# Mutating a minibinder against the Doc toxin

Target, the Death on curing (Doc) toxin from Bacteroidota: MVAKKKLKVNWTTKAAQSLENHYQRIKEKSPQSADRVRKEIFKATNELPAHPKKYQVDEYYPKGSGEIRRFFKWSYRIVYEIQEQTIDILNVIHTSQEPFTE

Starting minibinder, 88 residues: SMSIFEQMMEAASDLKSKAIGTAAILIDAYIYNKYGTDDEDVKLTEEDVEEIKKIIEKAGKEAVKDGKDPKKVKEVVDKIIEVLESHQ

A model of the two together, with the target as the first chain:
């Protein structure tokens, strides 16, 4: 029996830059909402090691591996990749920054 | 008292420094990963807080011209993590 090892959540600089930009944009209208968005995104990403494959594979993110997945928190798409020792948070994308289908 | 994140974000806003703001997010993520939930204070001495403030102030003066420089972000993050790890 092999003991299950908890993957470490690792934020890339790109993901951190993206979240910082979103945080500041929200804060201009509501510091309270900005803080809530930040905390809820961190809560959700920190829960990933318990169920790394819980969320859908992201079909739109650039090629790398079949392990790039994503979930949504409000209008934010959080993109992550499961590695051998870590879960890498690759980006936090507001849906307004994506091409519209309509 | 203000958390590390709040101190860094206030400094980032005052200095208009994206590098400090990005570093604040990375430090917050590090604290979450190492110390648990986001709602608990990290155990810091008054010396640790003062040293972190000096790191932020120095980075703010240097980073004003660099904007989103990844090297500057990494420098700030590494220095603050060193302080946090010395707290063991």
């Amino acid at each position: 029996m092999v003991a299950k090892k908890k993957l470490k959540v690792n934020w890339t600089t790109k993901a951190a830059q993206s979240l910082e930009n979103h945080y500041q944009r929200i804060k201009e209208k509501s510091p309270q909402s900005a803080d809530r968005v930040r905390k809820e995104i961190f809560k959700a990403t920190n829960e990933l090691p318990a169920h790394p494959k819980k969320y859908q594979v992201d079909e739109y993110y650039p090629k790398g591996s079949g392990e790039i997945r994503r979930f949504f928190k409000w209008s934010y798409r959080i993109v992550y990749e499961i590695q051998e020792q870590t879960i890498d948070i690759l980006n936090v994308i507001h849906t307004s920054q994506e091409p519209f289908t309509e | 008292s203000m958390s590390i994140f709040e101190q860094m974000m206030e400094a980032a806003s005052d200095l208009k420094s994206k590098a400090i703001g990005t570093a604040a997010i990375l430090i917050d993520a590090y604290i979450y990963n190492k110390y648990g939930t986001d709602d608990e204070d990290v155990k810091l001495t008054e010396e640790d807080v003062e040293e972190i403030k000096k790191i932020i102030e120095k980075a703010g003066k240097e980073a004003v011209k660099d904007g989103k420089d990844p090297k500057k972000v990494k420098e700030v993050v590494d220095k603050i993590i060193e302080v946090l790890e010395s707290h063991q």

The site spans two helical stretches of the target, one carrying A16, L19, E20 and Y23, the other R38, F42 and N46, along with a strand bearing V9 and W11. The binder meets it mainly through helix 2, with further contacts from helix 1 and a loop. All structures and outcomes here are computed predictions, not measurements.

## Binder helices 1 and 2

F5Q+N33Y changes both helices. Binder F5 rests against target Y23 and R38, while binder N33 touches target K8 and hydrogen-bonds to the backbone of target V9. Predicted affinity is lower than for the starting design, which remains the baseline. Q5 finds no steady partner, Y33 keeps only the K8 contact, and the salt bridge from binder K18 to target E20 disappears. Either mutation could be responsible.

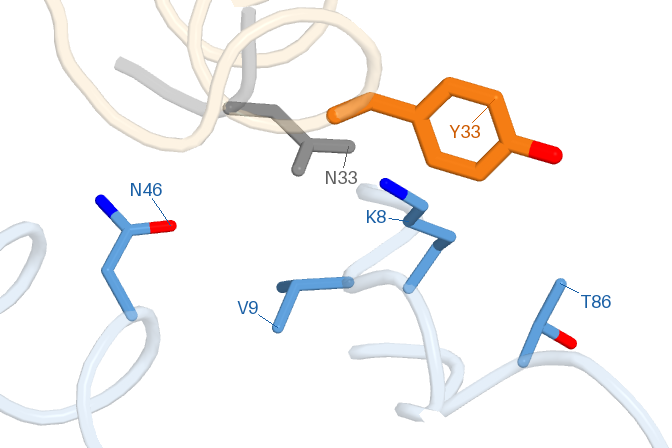
N33Y, with the old side chain in gray, the new one in orange, and target K8, V9 and N46 in blue. Each close-up shows one of several predicted models, with close polar atoms joined by dashes; the description keeps to bonds found in a majority of the models.

I25R replaces a helix 2 isoleucine lying against target A16, L19 and E20. Applied to this binder, it is predicted to yield a far looser complex. R25 cannot be placed with confidence, but a charged group probably suits this largely nonpolar patch poorly.

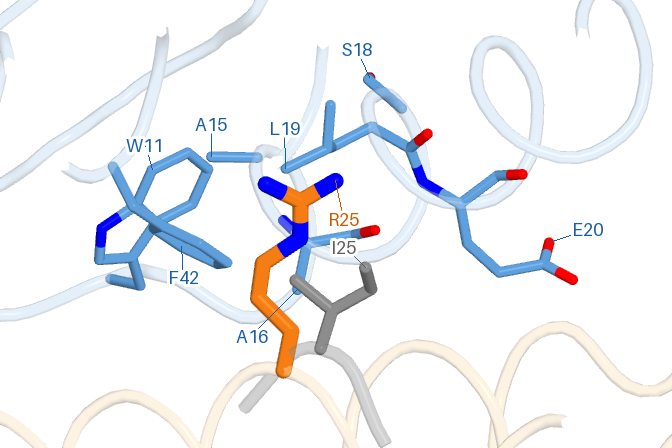
I25R laid onto the earlier design's pose, near target A16, L19, E20 and F42.

M9R alters a helix 1 methionine that touches target Y23. The mutant is expected to bind about as well as the baseline and is not kept. R9 retains Y23 and forms a salt bridge with target E20, but binder K18 loses its own bridge to E20. Binder F5 and Y32 also lose target Y23 and F42, respectively, so gains and losses may cancel.

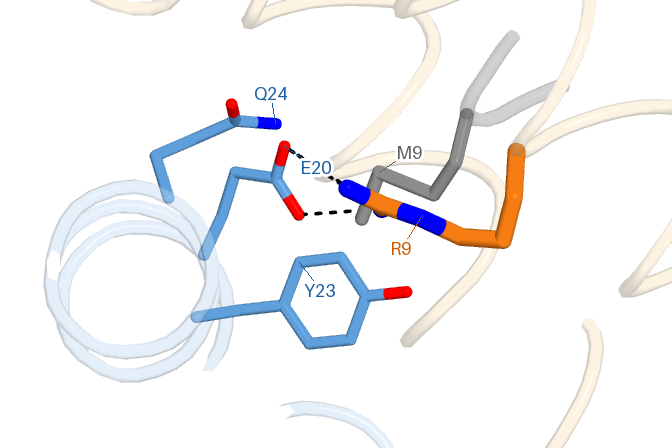
M9R beside target E20, Y23 and Q24.

M9R+Y32V pairs that mutation with a change to binder Y32, which lies on target F42 and N46. This mutant is predicted to roughly keep the baseline's affinity and is also set aside. R9 again bridges to target E20, though it sits near the like charge of target R38, and V32 touches only N46. The ring at position 32 seems dispensable in this setting.

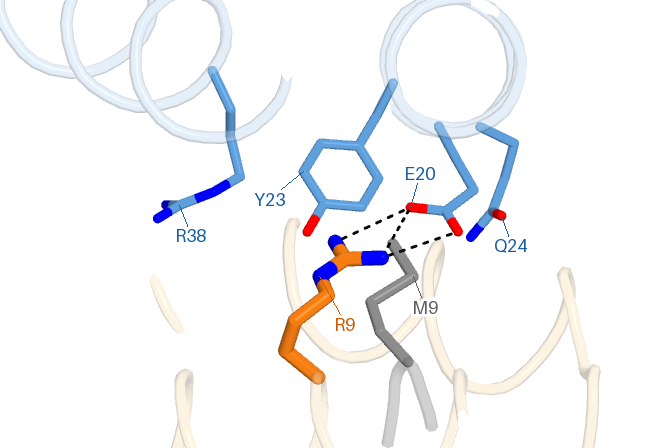
M9R in the double mutant, with target E20, Y23, Q24 and R38.

L26R changes a helix 2 leucine seated on target W11 and A16. The calculations indicate that it strongly disfavors complex formation. No reliable pose emerges for R26; the likely cost is trading hydrophobic packing for a charge that is hard to bury.

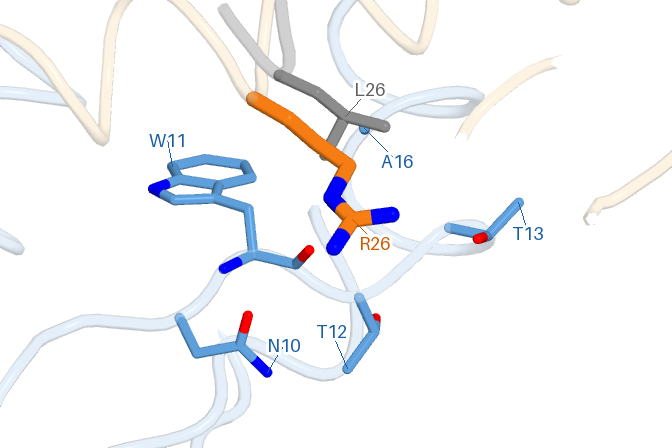
L26R near target W11, T13 and A16.

## Around target E20, and binder helix 3

M9Q+I25M revisits binder M9, on target Y23, and binder I25, on target A16, L19 and E20. Predicted affinity is higher, and this mutant becomes the baseline. Q9 keeps Y23 and hydrogen-bonds to target E20 and Q24. M25 holds the isoleucine's contacts and extends to target Y23, R38 and F42, so a single flexible side chain now spans both helical stretches. These gains apparently outweigh the loss of binder K18's salt bridge and of binder Y32's contact with target N46, although neither mutation is tested alone.

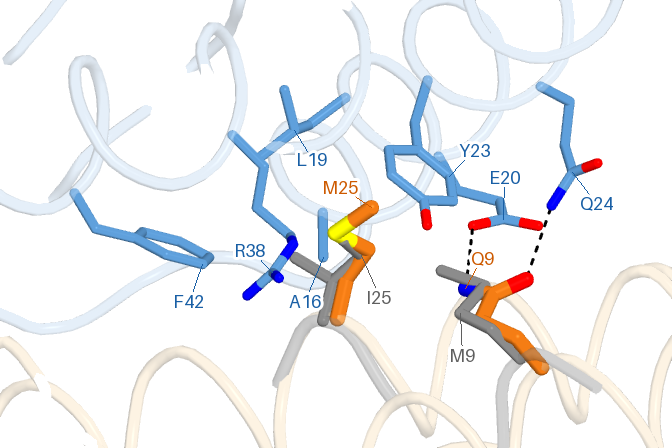
I25M and M9Q among target A16, L19, E20, Y23, Q24, R38 and F42.

I56L lies in binder helix 3, where the isoleucine makes no lasting contact with the target. It is predicted to yield a tighter binder and joins the baseline. L56 has no lasting contact either, so the interface contacts do not explain the gain.

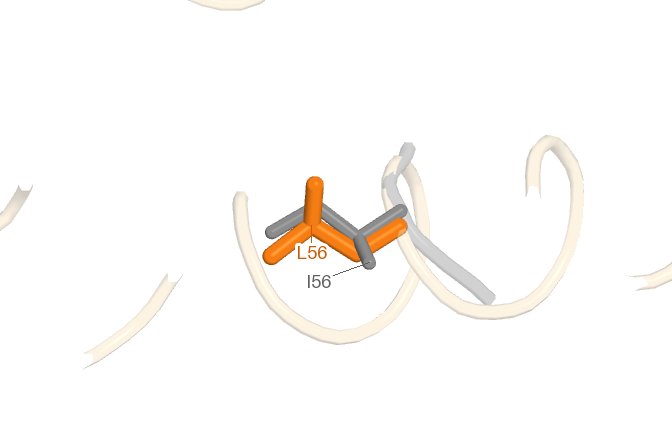
I56L, with no target residue close enough to be drawn.

## The target's aromatic residues

F5Y+Y32M changes binder F5, on target Y23 and R38, and binder Y32, which in the current baseline touches target F42, K43 and N46. The mutant is modelled as a weaker binder and is dropped. Y5 hydrogen-bonds to target E20 and Q24 while binder Q9 loses those bonds, and M32 keeps only F42. Binder E6 gains contacts with target Y23 and K27. The new hydroxyl may compete with Q9, but its effect cannot be separated from that of Y32M.

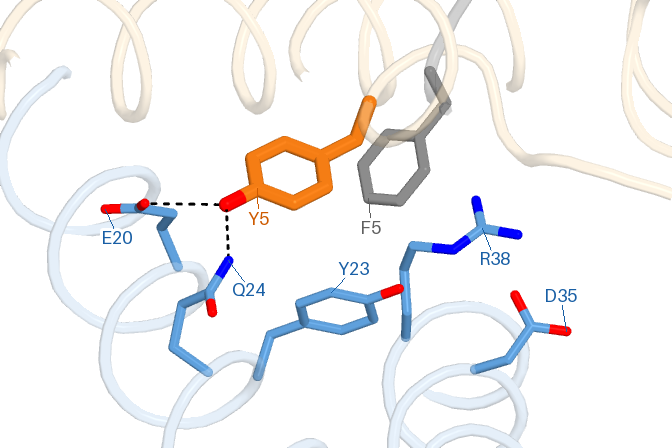
F5Y with target E20, Y23, Q24 and R38.

F5L puts an aliphatic side chain in place of the ring that touches target Y23 and R38. The mutant is predicted to lose a great deal of affinity. L5 reaches only R38, while binder D28 and V73 stop packing against target R38 and T13, respectively. Hydrophobicity alone seems insufficient here.

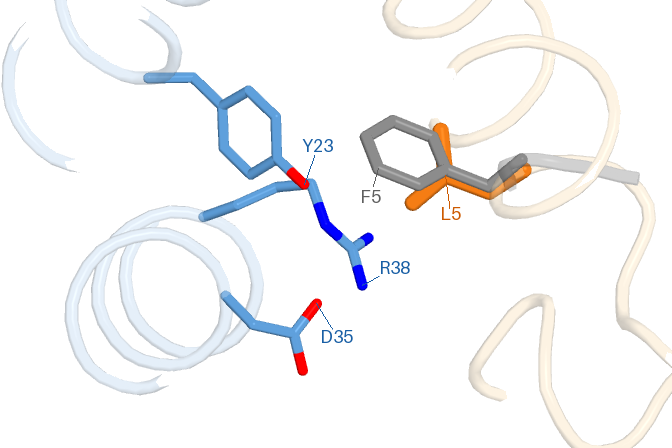
F5L beside target Y23, D35 and R38.

A29L enlarges a helix 2 alanine that sits against target W11 and F42. By calculation, it strongly disfavors binding. L29 contacts target V9, N10 and W11 but not F42, and binder M25, D28 and Y32 each lose some packing. The extra bulk probably pushes helix 2 out of its close fit.

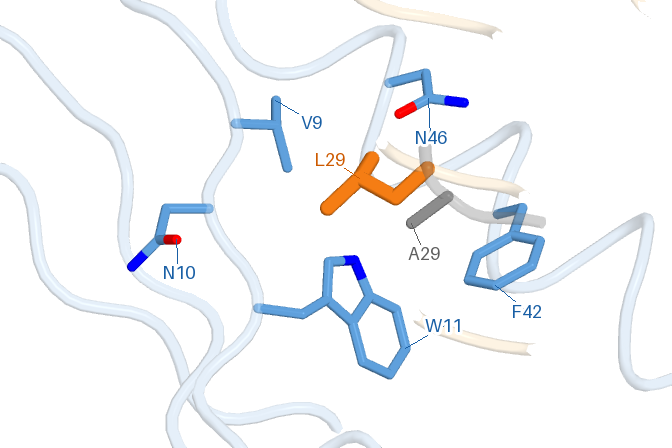
A29L among target V9, N10, W11 and F42.

F5V swaps the ring on target Y23 and R38 for a short, branched side chain. Predicted affinity is far lower than the baseline's. V5 only grazes R38, and binder D28 and V73 lose the same packing as with F5L. Valine likely lacks the reach to span the two target residues.

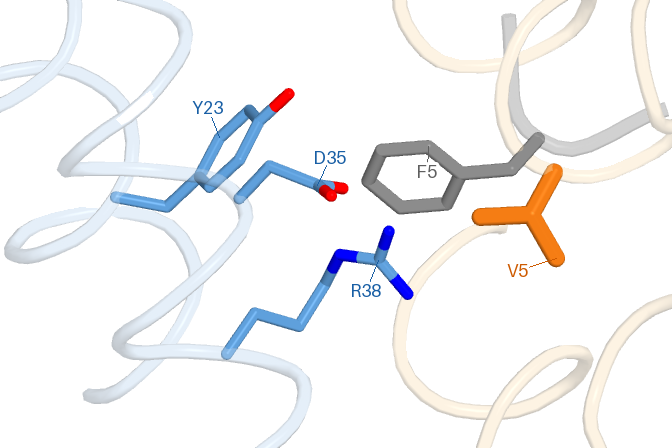
F5V near target Y23, D35 and R38.

F5V+Q9K also replaces binder Q9, which hydrogen-bonds to target E20 and Q24 and touches Y23. Together they are expected to yield a far looser binder. V5 has no stable contact, and K9 keeps Y23 but loses the hydrogen bonds and approaches the positive target R38. Since F5V alone causes a large drop, the missing ring may be explanation enough.

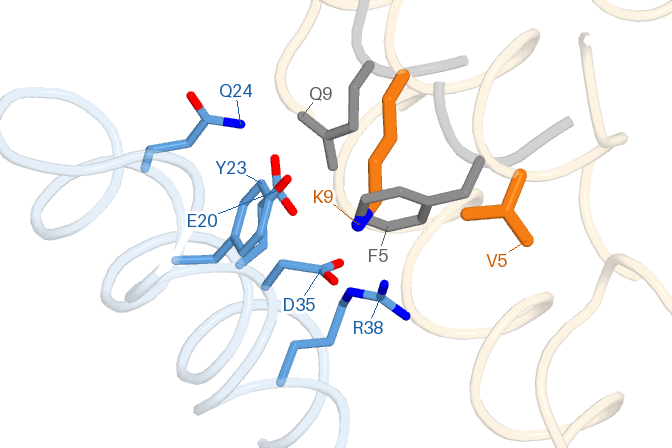
Q9K and F5V with target E20, Y23, Q24 and R38.

## Target R38 and F42

D28S changes a helix 2 aspartate that lies against target R38 and F42 and forms a salt bridge with the arginine. The mutant is a stronger binder in the prediction and becomes the baseline. S28 hydrogen-bonds to R38 and still touches F42, and binder S3 gains its own hydrogen bond to R38. Meanwhile binder Q9 loses target Y23, binder V73 loses target T13, and binder E6 nears the like-charged target D35. The smaller serine may let the arginine settle among several polar partners.

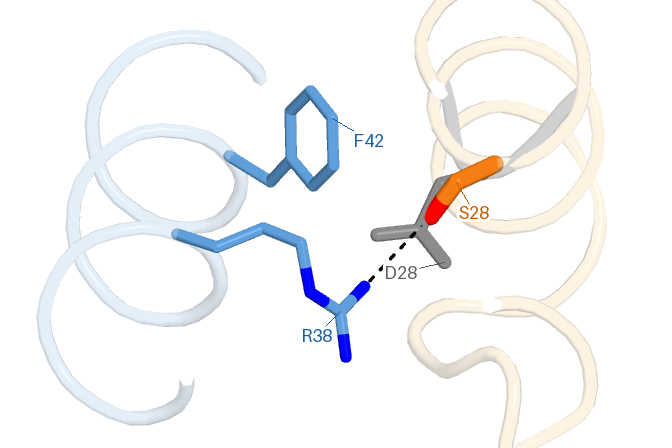
D28S beside target R38 and F42.

F5I+Y32H alters binder F5, still on target Y23 and R38, and binder Y32, which now touches target K39 and F42 and makes a backbone hydrogen bond to N46. This mutant is expected to lose much of the baseline's affinity. I5 has no steady contact, and binder S3 lets go of R38. H32 meets target F42 and K43 and, like binder N33, hydrogen-bonds to N46. The other position 5 mutants point to F5I as the likelier cause, though it is not isolated.

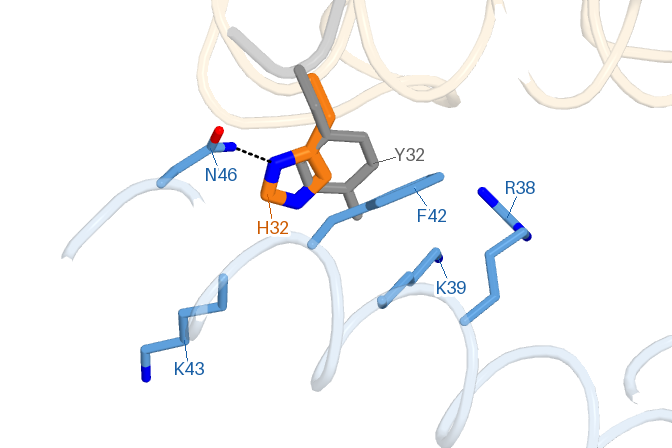
Y32H among target K39, F42, K43 and N46.

## The target strand and the E20 helix

L26H places a polar ring where binder L26 meets target W11 and A16. The calculations indicate that it disfavors complex formation. H26 keeps A16 but exchanges packing on W11 for a hydrogen bond to its backbone. Salt bridges from binder D38 and D39 rearrange, and binder S3 loses target R38. As with L26R, a nonpolar side chain appears to suit this spot better.

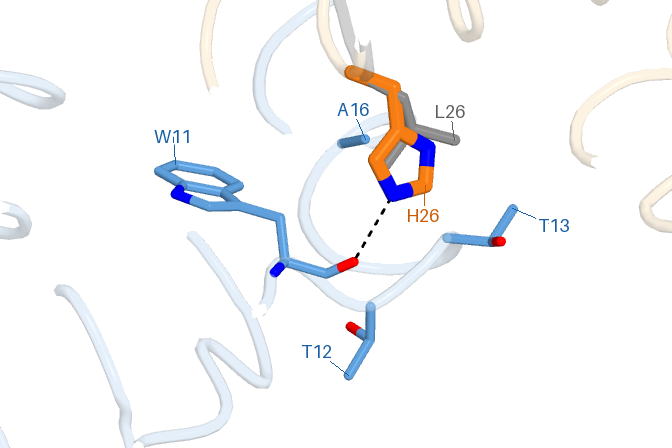
L26H near target W11, T12, T13 and A16.

E6K+Q9K changes binder E6, close to the negative target D35, and binder Q9, hydrogen-bonded to target E20 and Q24. Predicted affinity is similar, and the baseline stands. K6 rests against D35, and K9 forms a salt bridge with E20. The better charge match may merely offset the lost hydrogen bonds.

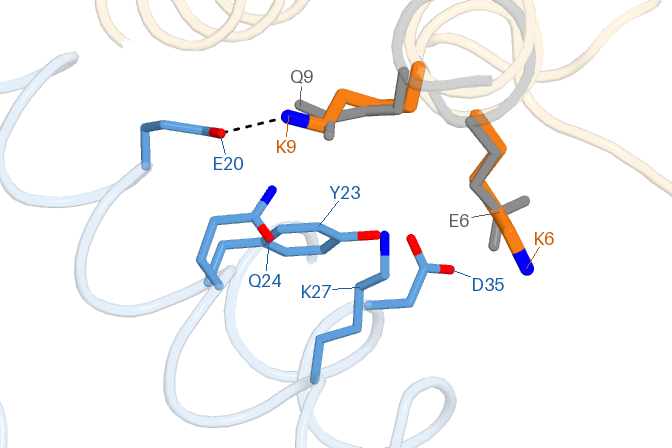
Q9K and E6K with target E20, Q24, K27 and D35.

N33M replaces the binder asparagine that hydrogen-bonds to the backbone of target V9. It is predicted to yield a binder about equivalent to the baseline and is not carried forward. M33 nestles against target V9, W11, F42 and N46, but the V9 bond is gone, as is binder Y32's backbone bond to N46. Packing and hydrogen bonding seem to trade evenly.

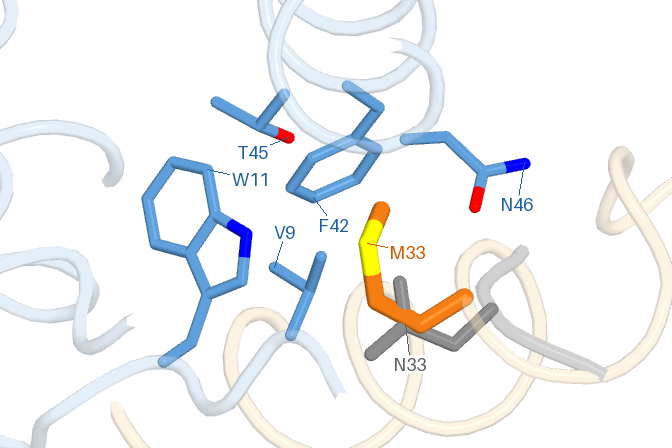
N33M among target V9, W11, F42 and N46.

M25Y replaces the methionine spanning target A16, L19, E20, Y23, R38 and F42. The mutant is computed to be a weaker binder than the baseline. Y25 retains only L19, E20 and Y23, and binder S3 loses its bond to R38. A rigid ring probably cannot follow this surface as methionine does.

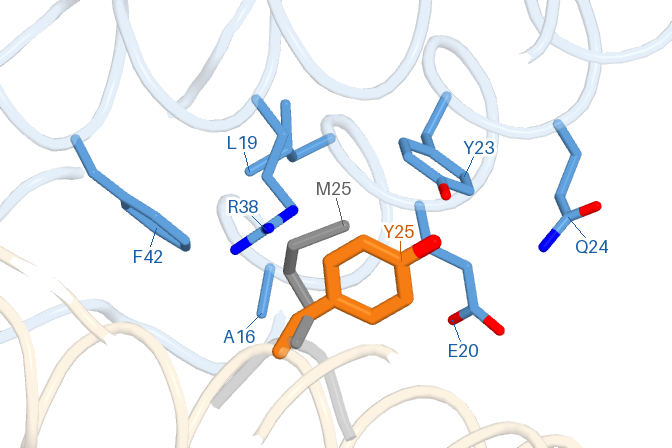
M25Y with target A16, L19, E20, Y23, R38 and F42.

## The whole interface

The best design carries M9Q+I25M+D28S+I56L and is predicted to bind far better than the start, with a confidently modelled interface.

Final sequence: SMSIFEQMQEAASDLKSKAIGTAAMLISAYIYNKYGTDDEDVKLTEEDVEEIKKILEKAGKEAVKDGKDPKKVKEVVDKIIEVLESHQ

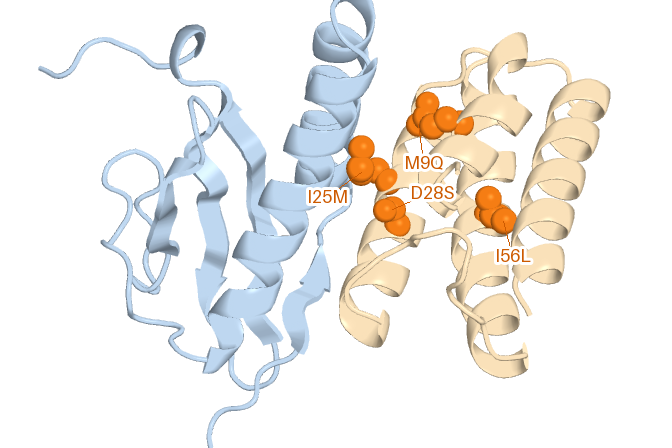
The final complex, with the target in pale blue, the binder in pale orange and the mutated side chains as orange spheres.

The predictions favor a closely fitted nonpolar core at binder positions 5, 25, 26 and 29. Position 5 does best with phenylalanine across target Y23 and R38, and position 25 with a flexible hydrophobic chain, here methionine introduced together with Q9. Position 26 prefers leucine against target W11 and A16, and position 29 a small alanine against W11 and F42.

Around that core, they favor serine at 28 for hydrogen bonding to target R38, and accept glutamine at 9 facing target E20 and Q24. Leucine at 56 helps for reasons the contacts do not show. Positions 6, 9, 32 and 33 tolerate some change, but added salt bridges or packing do not by themselves raise predicted affinity. The changes to avoid are aliphatic replacements for F5, arginine at 25 or 26, tyrosine at 25, histidine at 26, and leucine-sized bulk at 29.